# Designing a nanobody against a Thermosulfurimonas nucleotidyltransferase domain-containing protein

The target is a nucleotidyltransferase domain-containing protein from Thermosulfurimonas: MVAPREIQNVEDLREFLRRFVLGRRVRIYLFGSRARGDSTETSDVDLALEGPPEEVRRLLVELSEICEESCLPQKVDLVDLNLVEESFRQRVRKEGILWAP

The starting nanobody, numbered sequentially along its chain, is: QVQLQESGGGLVQAGGSLRLSCAASGSILRVYDWGWYRQAPGKQRELVAHSTSDGSTNYADSVKGRFTISRDNAKNTVYLQMNSLKPEDTAVYYCNAHIQRPGRPPTFYWGQGTQVTVSS

Computed backbone of the complex, before any changes:
Amino acid sequence: MVAPREIQNVEDLREFLRRFVLGRRVRIYLFGSRARGDSTETSDVDLALEGPPEEVRRLLVELSEICEESCLPQKVDLVDLNLVEESFRQRVRKEGILWAP
Amino acid sequence: QVQLQESGGGLVQAGGSLRLSCAASGSILRVYDWGWYRQAPGKQRELVAHSTSDGSTNYADSVKGRFTISRDNAKNTVYLQMNSLKPEDTAVYYCNAHIQRPGRPPTFYWGQGTQVTVSS
Repeated sequence: MVAPREIQNVEDLREFLRRFVLGRRVRIYLFGSRARGDSTETSDVDLALEGPPEEVRRLLVELSEICEESCLPQKVDLVDLNLVEESFRQRVRKEGILWAP
Repeated sequence: QVQLQESGGGLVQAGGSLRLSCAASGSILRVYDWGWYRQAPGKQRELVAHSTSDGSTNYADSVKGRFTISRDNAKNTVYLQMNSLKPEDTAVYYCNAHIQRPGRPPTFYWGQGTQVTVSS
């Protein structure tokens, strides 16, 4: 398992996330400005988690802690897709970029 | 922006009680789920109690029957009533929440933490 301090940039985060969800029933989408292609280097990383409610809640807390301990300069915003309106959920599925698995 | 701030921590004798509060401030449309976690020195942060937006609650086995999570939606505040405290409950307690700002989806936030110390 990659140590959190080895996560230093957005590409490191994406690679970590693919391993992080192995064997779990969770998908992670990138959305927001980085998914639209209108972000800057300092833009937040907006991630949406989809899966069974209890599993998403547990993984979201774990991921938040990992991001806090990482060397990422960007803020990571975490969204639980179980808590959003259906229209937003569908928009993420349609317009977001699947990062994990 | 949005901030979560815990209060109510302190030193208490075993068998005593404390009530923790966590207030969300800033430009807030709605708070969904609230949670309380704790972290003892050298240990990972662990779930203590969780309250979903539909009113369901969940507790760690180690605190069931002793701790009660509650919320005041009008004040954007969550509470943790801690009774029959044990030295093993000594930790920094953190609140968290999914908070929706105007024009944004609900996003996850942590508080700053408050120390609870239970002496024998």

All structures and binding effects here come from computation, not from measurement.

## Candidate 1

Q: In the binder's CDR3, F108 rests against target V61 and S64 and forms a backbone hydrogen bond with target L78, while Y109 makes no steady contact. Do F108Y and Y109W together improve predicted binding?

A: No, they make it far worse, and the binder can no longer be placed with confidence. An added hydroxyl or a larger ring may fit poorly, but neither substitution can be blamed individually.

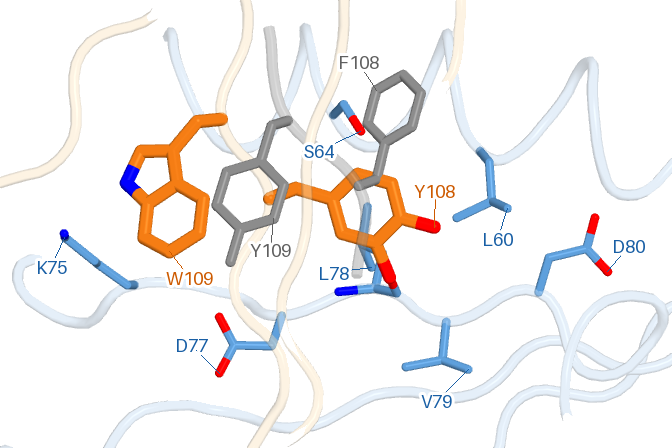
F108Y and Y109W are shown with old side chains in gray, new ones in orange, and target residues including L60, S64 and L78 in blue. The close-ups each come from a single predicted structure, whose polar contacts are dashed; the text goes by what most predictions agree on, which may be fewer bonds.

## Candidate 2

Q: Binder P106, in CDR3, only grazes target L78, V79, L83 and V84. Is predicted binding up, down or flat after P106L?

A: Sharply down. Leucine meets target L83, but binder H98 loses its contact with target L60. Proline's rigid ring may matter more for shaping the loop than for touching the target.

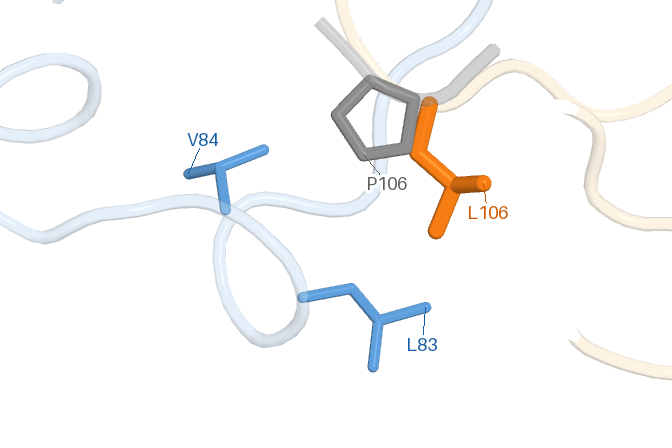
P106L is shown beside target L83 and V84.

## Candidate 3

Q: Binder T107, in CDR3, lightly brushes the target strand at D77, L78 and V79. Does T107S compromise recognition?

A: Yes, predicted recognition suffers, although serine forms a hydrogen bond with target D77. That bond, made in competition with water, may not repay the loss of threonine's methyl group.

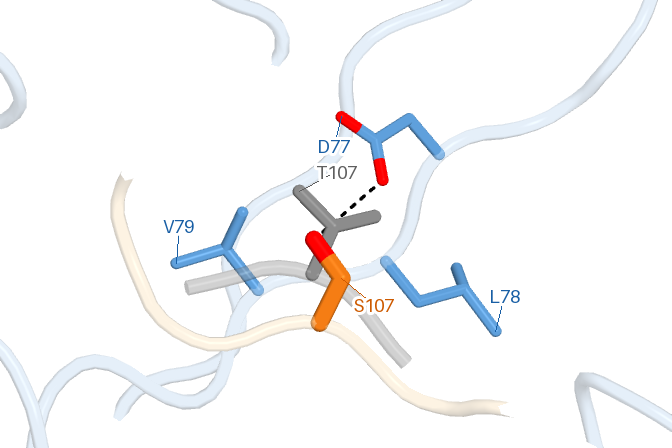
T107S is shown with target D77, L78 and V79.

## Candidate 4

Q: Binder T52, in CDR2, scarcely reaches target R57, and binder T107 only skims the target strand. Should T52S and T107V go into the affinity-maturation round?

A: Yes, the pair greatly boosts predicted binding, and both are carried forward. S52 has no steady contact, while V107 packs against target D77. Valine favors an extended backbone and may suit this position beside a strand, though its share of the gain is not isolated.

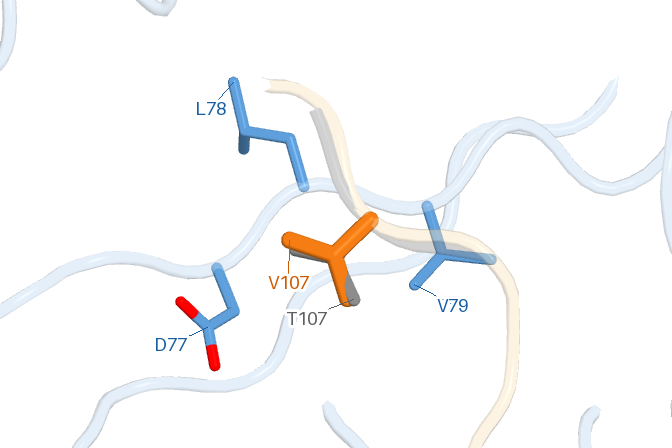
T107V is shown with target D77, L78 and V79.

## Candidate 5

Q: Binder S52 has no stable partner, and P106 sits at the fringe of target L78, V79, L83 and V84. With S52T and P106V, is binding expected to be tighter or looser than in the best design so far?

A: Much looser. The restored threonine makes no steady contact. V106 meets target V84 and binder H98 gains target D80, but binder P105 loses target V79. These shifts suggest a disturbed CDR3, although this pair alone cannot establish the cause.

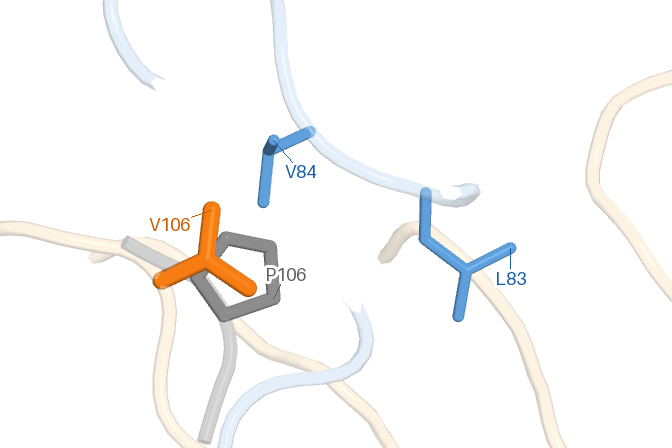
P106V is shown near target L83 and V84.

## Candidate 6

Q: Binder H98, in CDR3, lies against the target's helical residues L60 and L83. Does H98Y improve predicted binding?

A: No, it makes it far worse. Tyrosine hydrogen-bonds to the target backbone at L78 and D80 and contacts D80 and L83, but leaves L60. Binder Y37 shifts from target V61 to E65, and binder R45 loses its packing and salt bridge with E65. Binder P106 and W110 gain target L83 and E68, respectively. The larger ring seems to displace the binder at a cost the new contacts cannot cover.

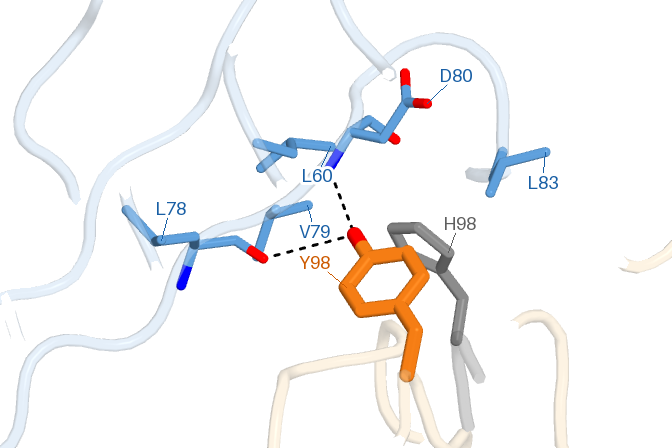
H98Y is shown among target L60, L78, V79, D80 and L83.

## Candidate 7

Q: Binder P106 makes only glancing contact with target L78, V79, L83 and V84. Is predicted binding up, down or flat after P106V alone?

A: Far down. Valine again touches target V84, and binder P105 again loses target V79, so the damage does not require S52T. Both leucine and valine gain a contact while costing another residue one, which supports a structural role for proline.

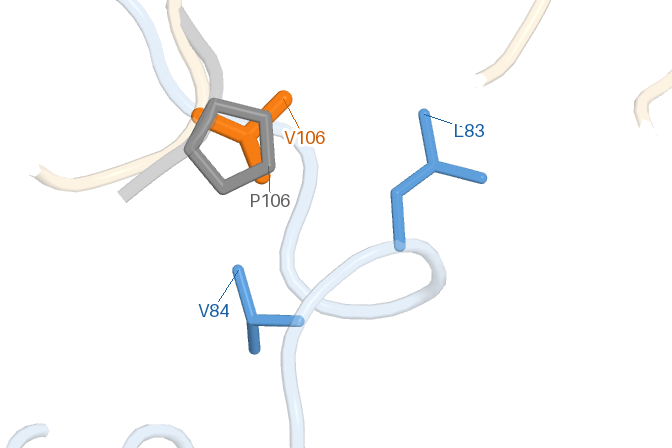
P106V is shown beside target L83 and V84.

## Candidate 8

Q: Binder H98 bridges target L60 and L83. Does H98R compromise recognition?

A: Yes, predicted recognition is severely compromised, and no reliable binding arrangement emerges. A long, positively charged side chain is probably a poor match for a site between leucines.

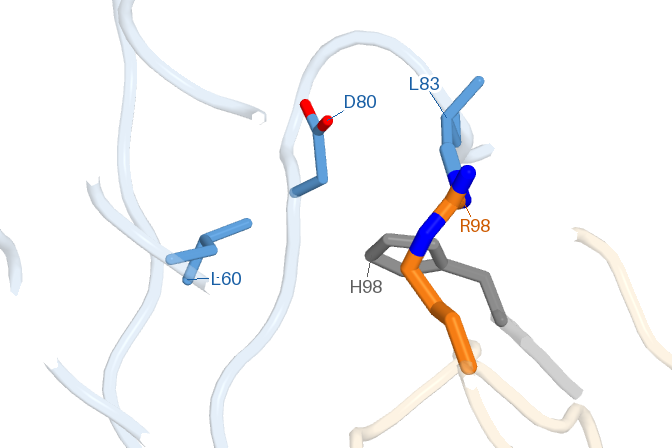
H98R is shown with target L60, D80 and L83.

## Candidate 9

Q: In the best design so far, D33 of CDR1 rests on target L83. Should D33S go into affinity maturation?

A: No, it is predicted to undermine binding badly, and the binder's placement becomes uncertain. Serine may be too short to keep the contact with L83.

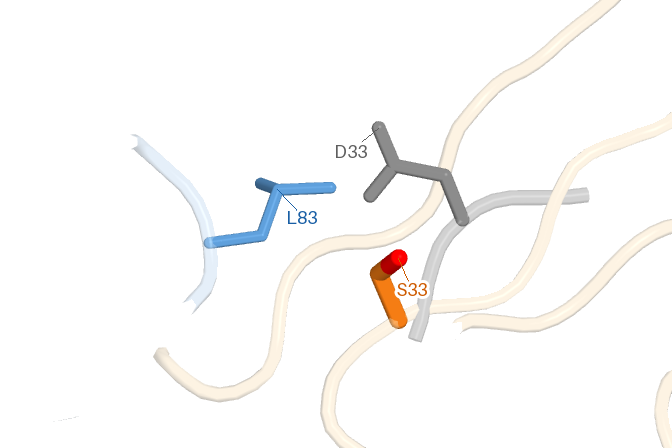
D33S is shown next to target L83.

## Candidate 10

Q: D33Q replaces the same binder aspartate that touches target L83. Does this variant bind more tightly or more loosely than the best design so far?

A: More tightly, by prediction, so D33Q is kept. Glutamine also lies against L83, and the contacts alone do not explain the gain. Greater reach may help. Removing the charge is evidently insufficient, since serine does that too.

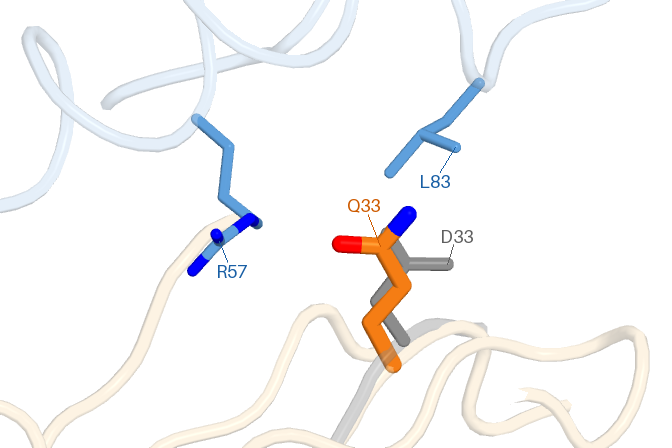
D33Q is shown with target R57 and L83.

## Candidate 11

Q: Binder F108 now nestles against L60, V61 and S64 on the target helix, while its backbone pairs with target L78. Does F108W improve predicted binding?

A: No, it makes it much worse. Tryptophan keeps the backbone bond and target L60 and V61, but trades S64 for R57, and binder P105 loses target V79. The bulkier ring probably sits differently and disturbs the loop.

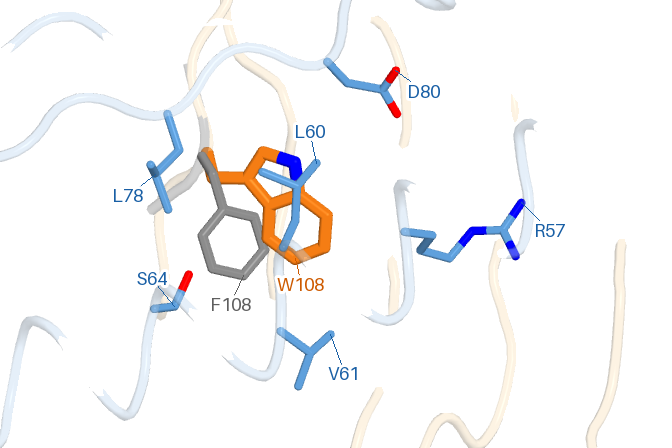
F108W is shown with target R57, L60, V61, S64 and L78.

## Candidate 12

Q: Binder H50, in CDR2, leans on target R57, and binder V107 on target D77. Is predicted binding up, down or flat after H50Y and V107M?

A: Steeply down. Both contacts persist, and Y50 even adds a hydrogen bond to R57, so the contacts leave the drop unexplained. Tyrosine's bulk or methionine's flexibility could be responsible, but their effects cannot be separated.

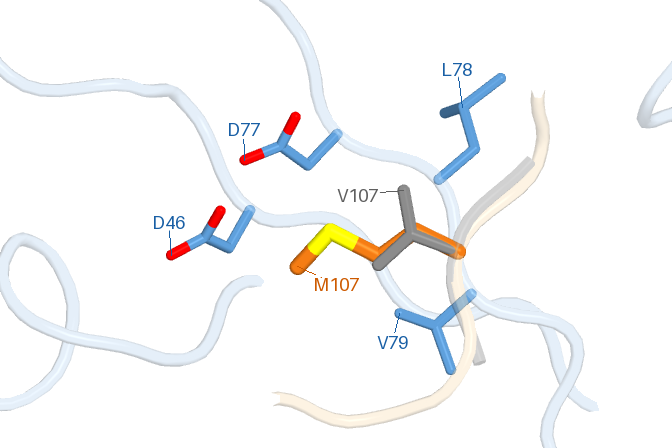
V107M is shown with target D46, D77, L78 and V79.

## Candidate 13

Q: Binder V107 sits against D77 on the target strand. Does V107A compromise recognition?

A: Yes, modelled recognition is far poorer. Alanine loses D77 and merely grazes target L78. Binder H98 gains contacts with target V79 and D80, including a hydrogen bond to the D80 backbone, while binder P105 loses V79. As with serine, a small side chain here may give the loop too little support.

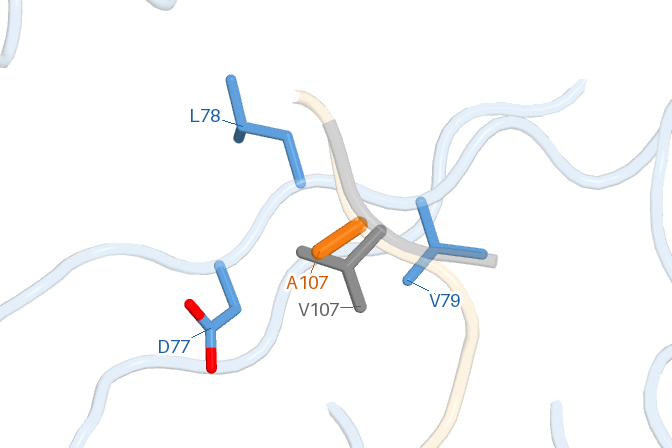
V107A is shown beside target D77, L78 and V79.

## Candidate 14

Q: Binder N96, at the base of CDR3, has only faint contact with target V61. Should N96L go into affinity maturation?

A: No, it greatly weakens predicted binding and leaves no trustworthy model of the complex. Leucine might seem a natural partner for valine, but asparagine's polar group may be supporting the binder's own structure.

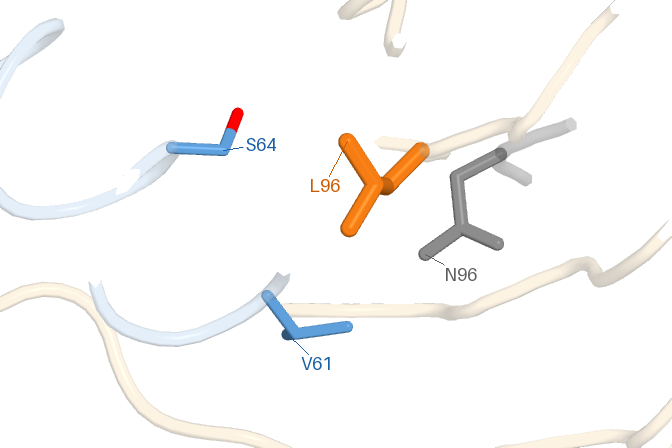
N96L is shown near target V61 and S64.

## Candidate 15

Q: Binder V107 contacts target D77. Is the V107Y variant expected to bind more tightly or more loosely than the best design so far?

A: Neither; it is predicted to bind about as well, and valine stays. Tyrosine lies against target D77 and V79 and hydrogen-bonds to target D46, while binder P106 gains target V84. There appears to be room for a ring, though the extra contacts bring no clear benefit.

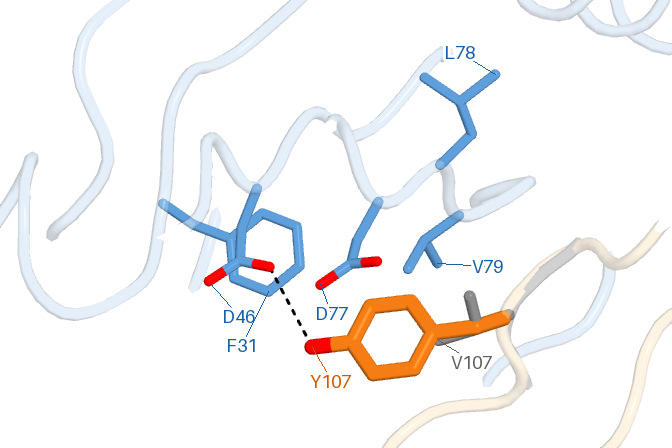
V107Y is shown with target F31, D46, D77, L78 and V79.

## Candidate 16

Q: Binder H98 still touches target L60 and L83. Does H98Y improve predicted binding now that the binder carries Q33?

A: No, it is again far worse, this time without a dependable placement. Together with the arginine result, this suggests that the site has little room for anything larger than histidine.

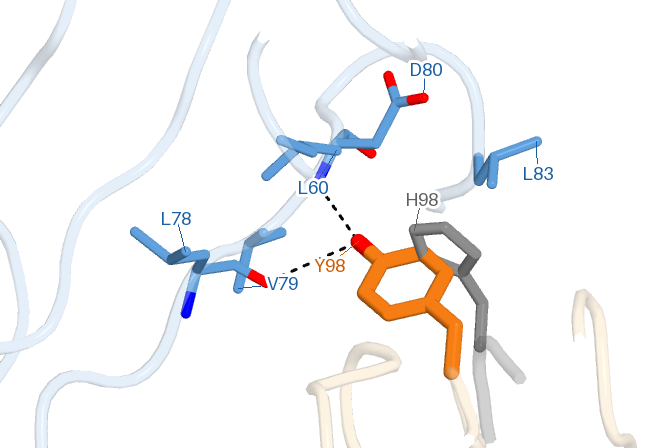
H98Y is shown with target L60, L78, V79, D80 and L83.

## Candidate 17

Q: Binder Y32, in CDR1, presses against target L83. Is predicted binding up, down or flat after Y32P?

A: Up, and Y32P is carried forward. Proline hardly touches L83, but binder R30 gains a hydrogen bond to that residue's backbone. Proline may hold CDR1 in a shape that favors this bond.

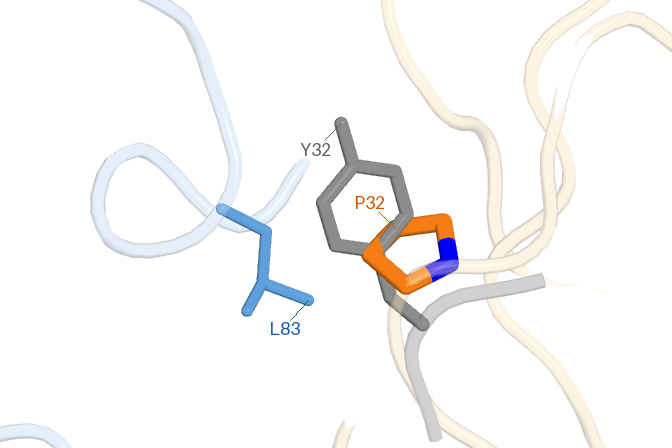
Y32P is shown beside target L83.

## Candidate 18

Q: Binder P105, in CDR3, tucks against the hydrophobic target residues F31, V79 and F88. Should P105L go into affinity maturation?

A: No, it lowers predicted binding. Leucine keeps those partners and adds target V84, which binder P106 also gains. The contacts do not account for the decline, but lost loop rigidity might.

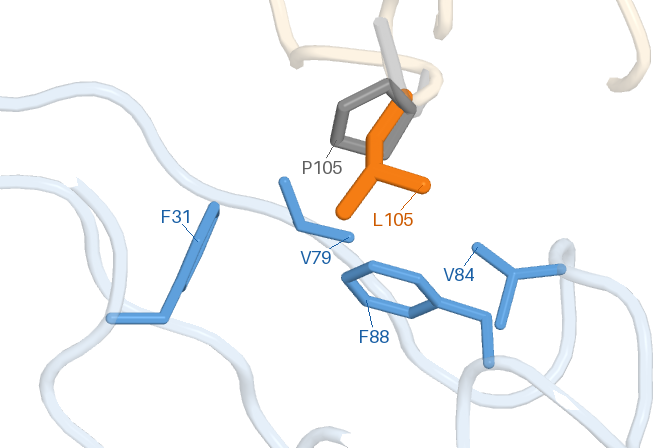
P105L is shown among target F31, V79, V84 and F88.

## What the target wants

The best design overall is candidate 17, which carries Y32P, D33Q, T52S and T107V and is predicted to bind far better than the start, with a confidently modelled interface.

Its sequence is: QVQLQESGGGLVQAGGSLRLSCAASGSILRVPQWGWYRQAPGKQRELVAHSSSDGSTNYADSVKGRFTISRDNAKNTVYLQMNSLKPEDTAVYYCNAHIQRPGRPPVFYWGQGTQVTVSS

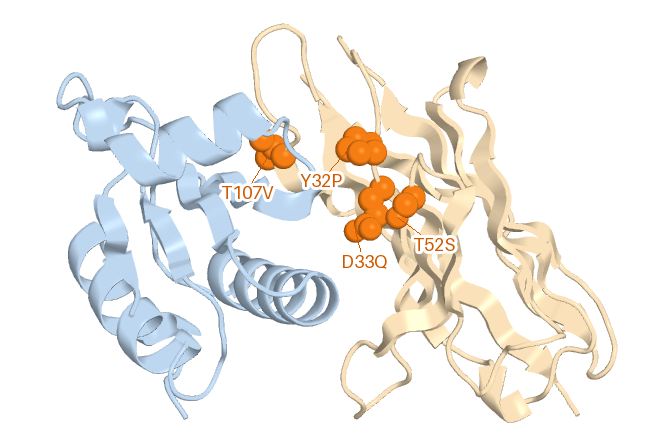
The final complex is shown with the target in pale blue, the binder in pale orange, and side chains that differ from the start as orange spheres.

The predictions favor a CDR3 that lies along the target strand and reaches the neighboring hydrophobic surfaces. Phenylalanine at binder position 108 covers target L60, V61 and S64 while its backbone pairs with L78. Histidine at 98 spans target L60 and L83. Proline at 105 fits against target F31, V79 and F88, and proline at 106 probably holds the loop's shape. Position 107 does well with valine or tyrosine, and 96 prefers asparagine to leucine.

In CDR1, the predictions favor proline at 32 and glutamine at 33, beside target L83. Along the target helix, binder Y37 and H50 engage R57, binder Y37 and W110 cover V61, and binder R45 forms a salt bridge with E65. None of these helix-facing residues is varied alone, so their preferences are less certain.

The predictions argue against larger side chains at 98 and 108, small ones at 33 and 107, and replacing either proline at 105 or 106. Added contacts are a poor guide by themselves, since several substitutions gain them while disrupting others, and predicted binding falls.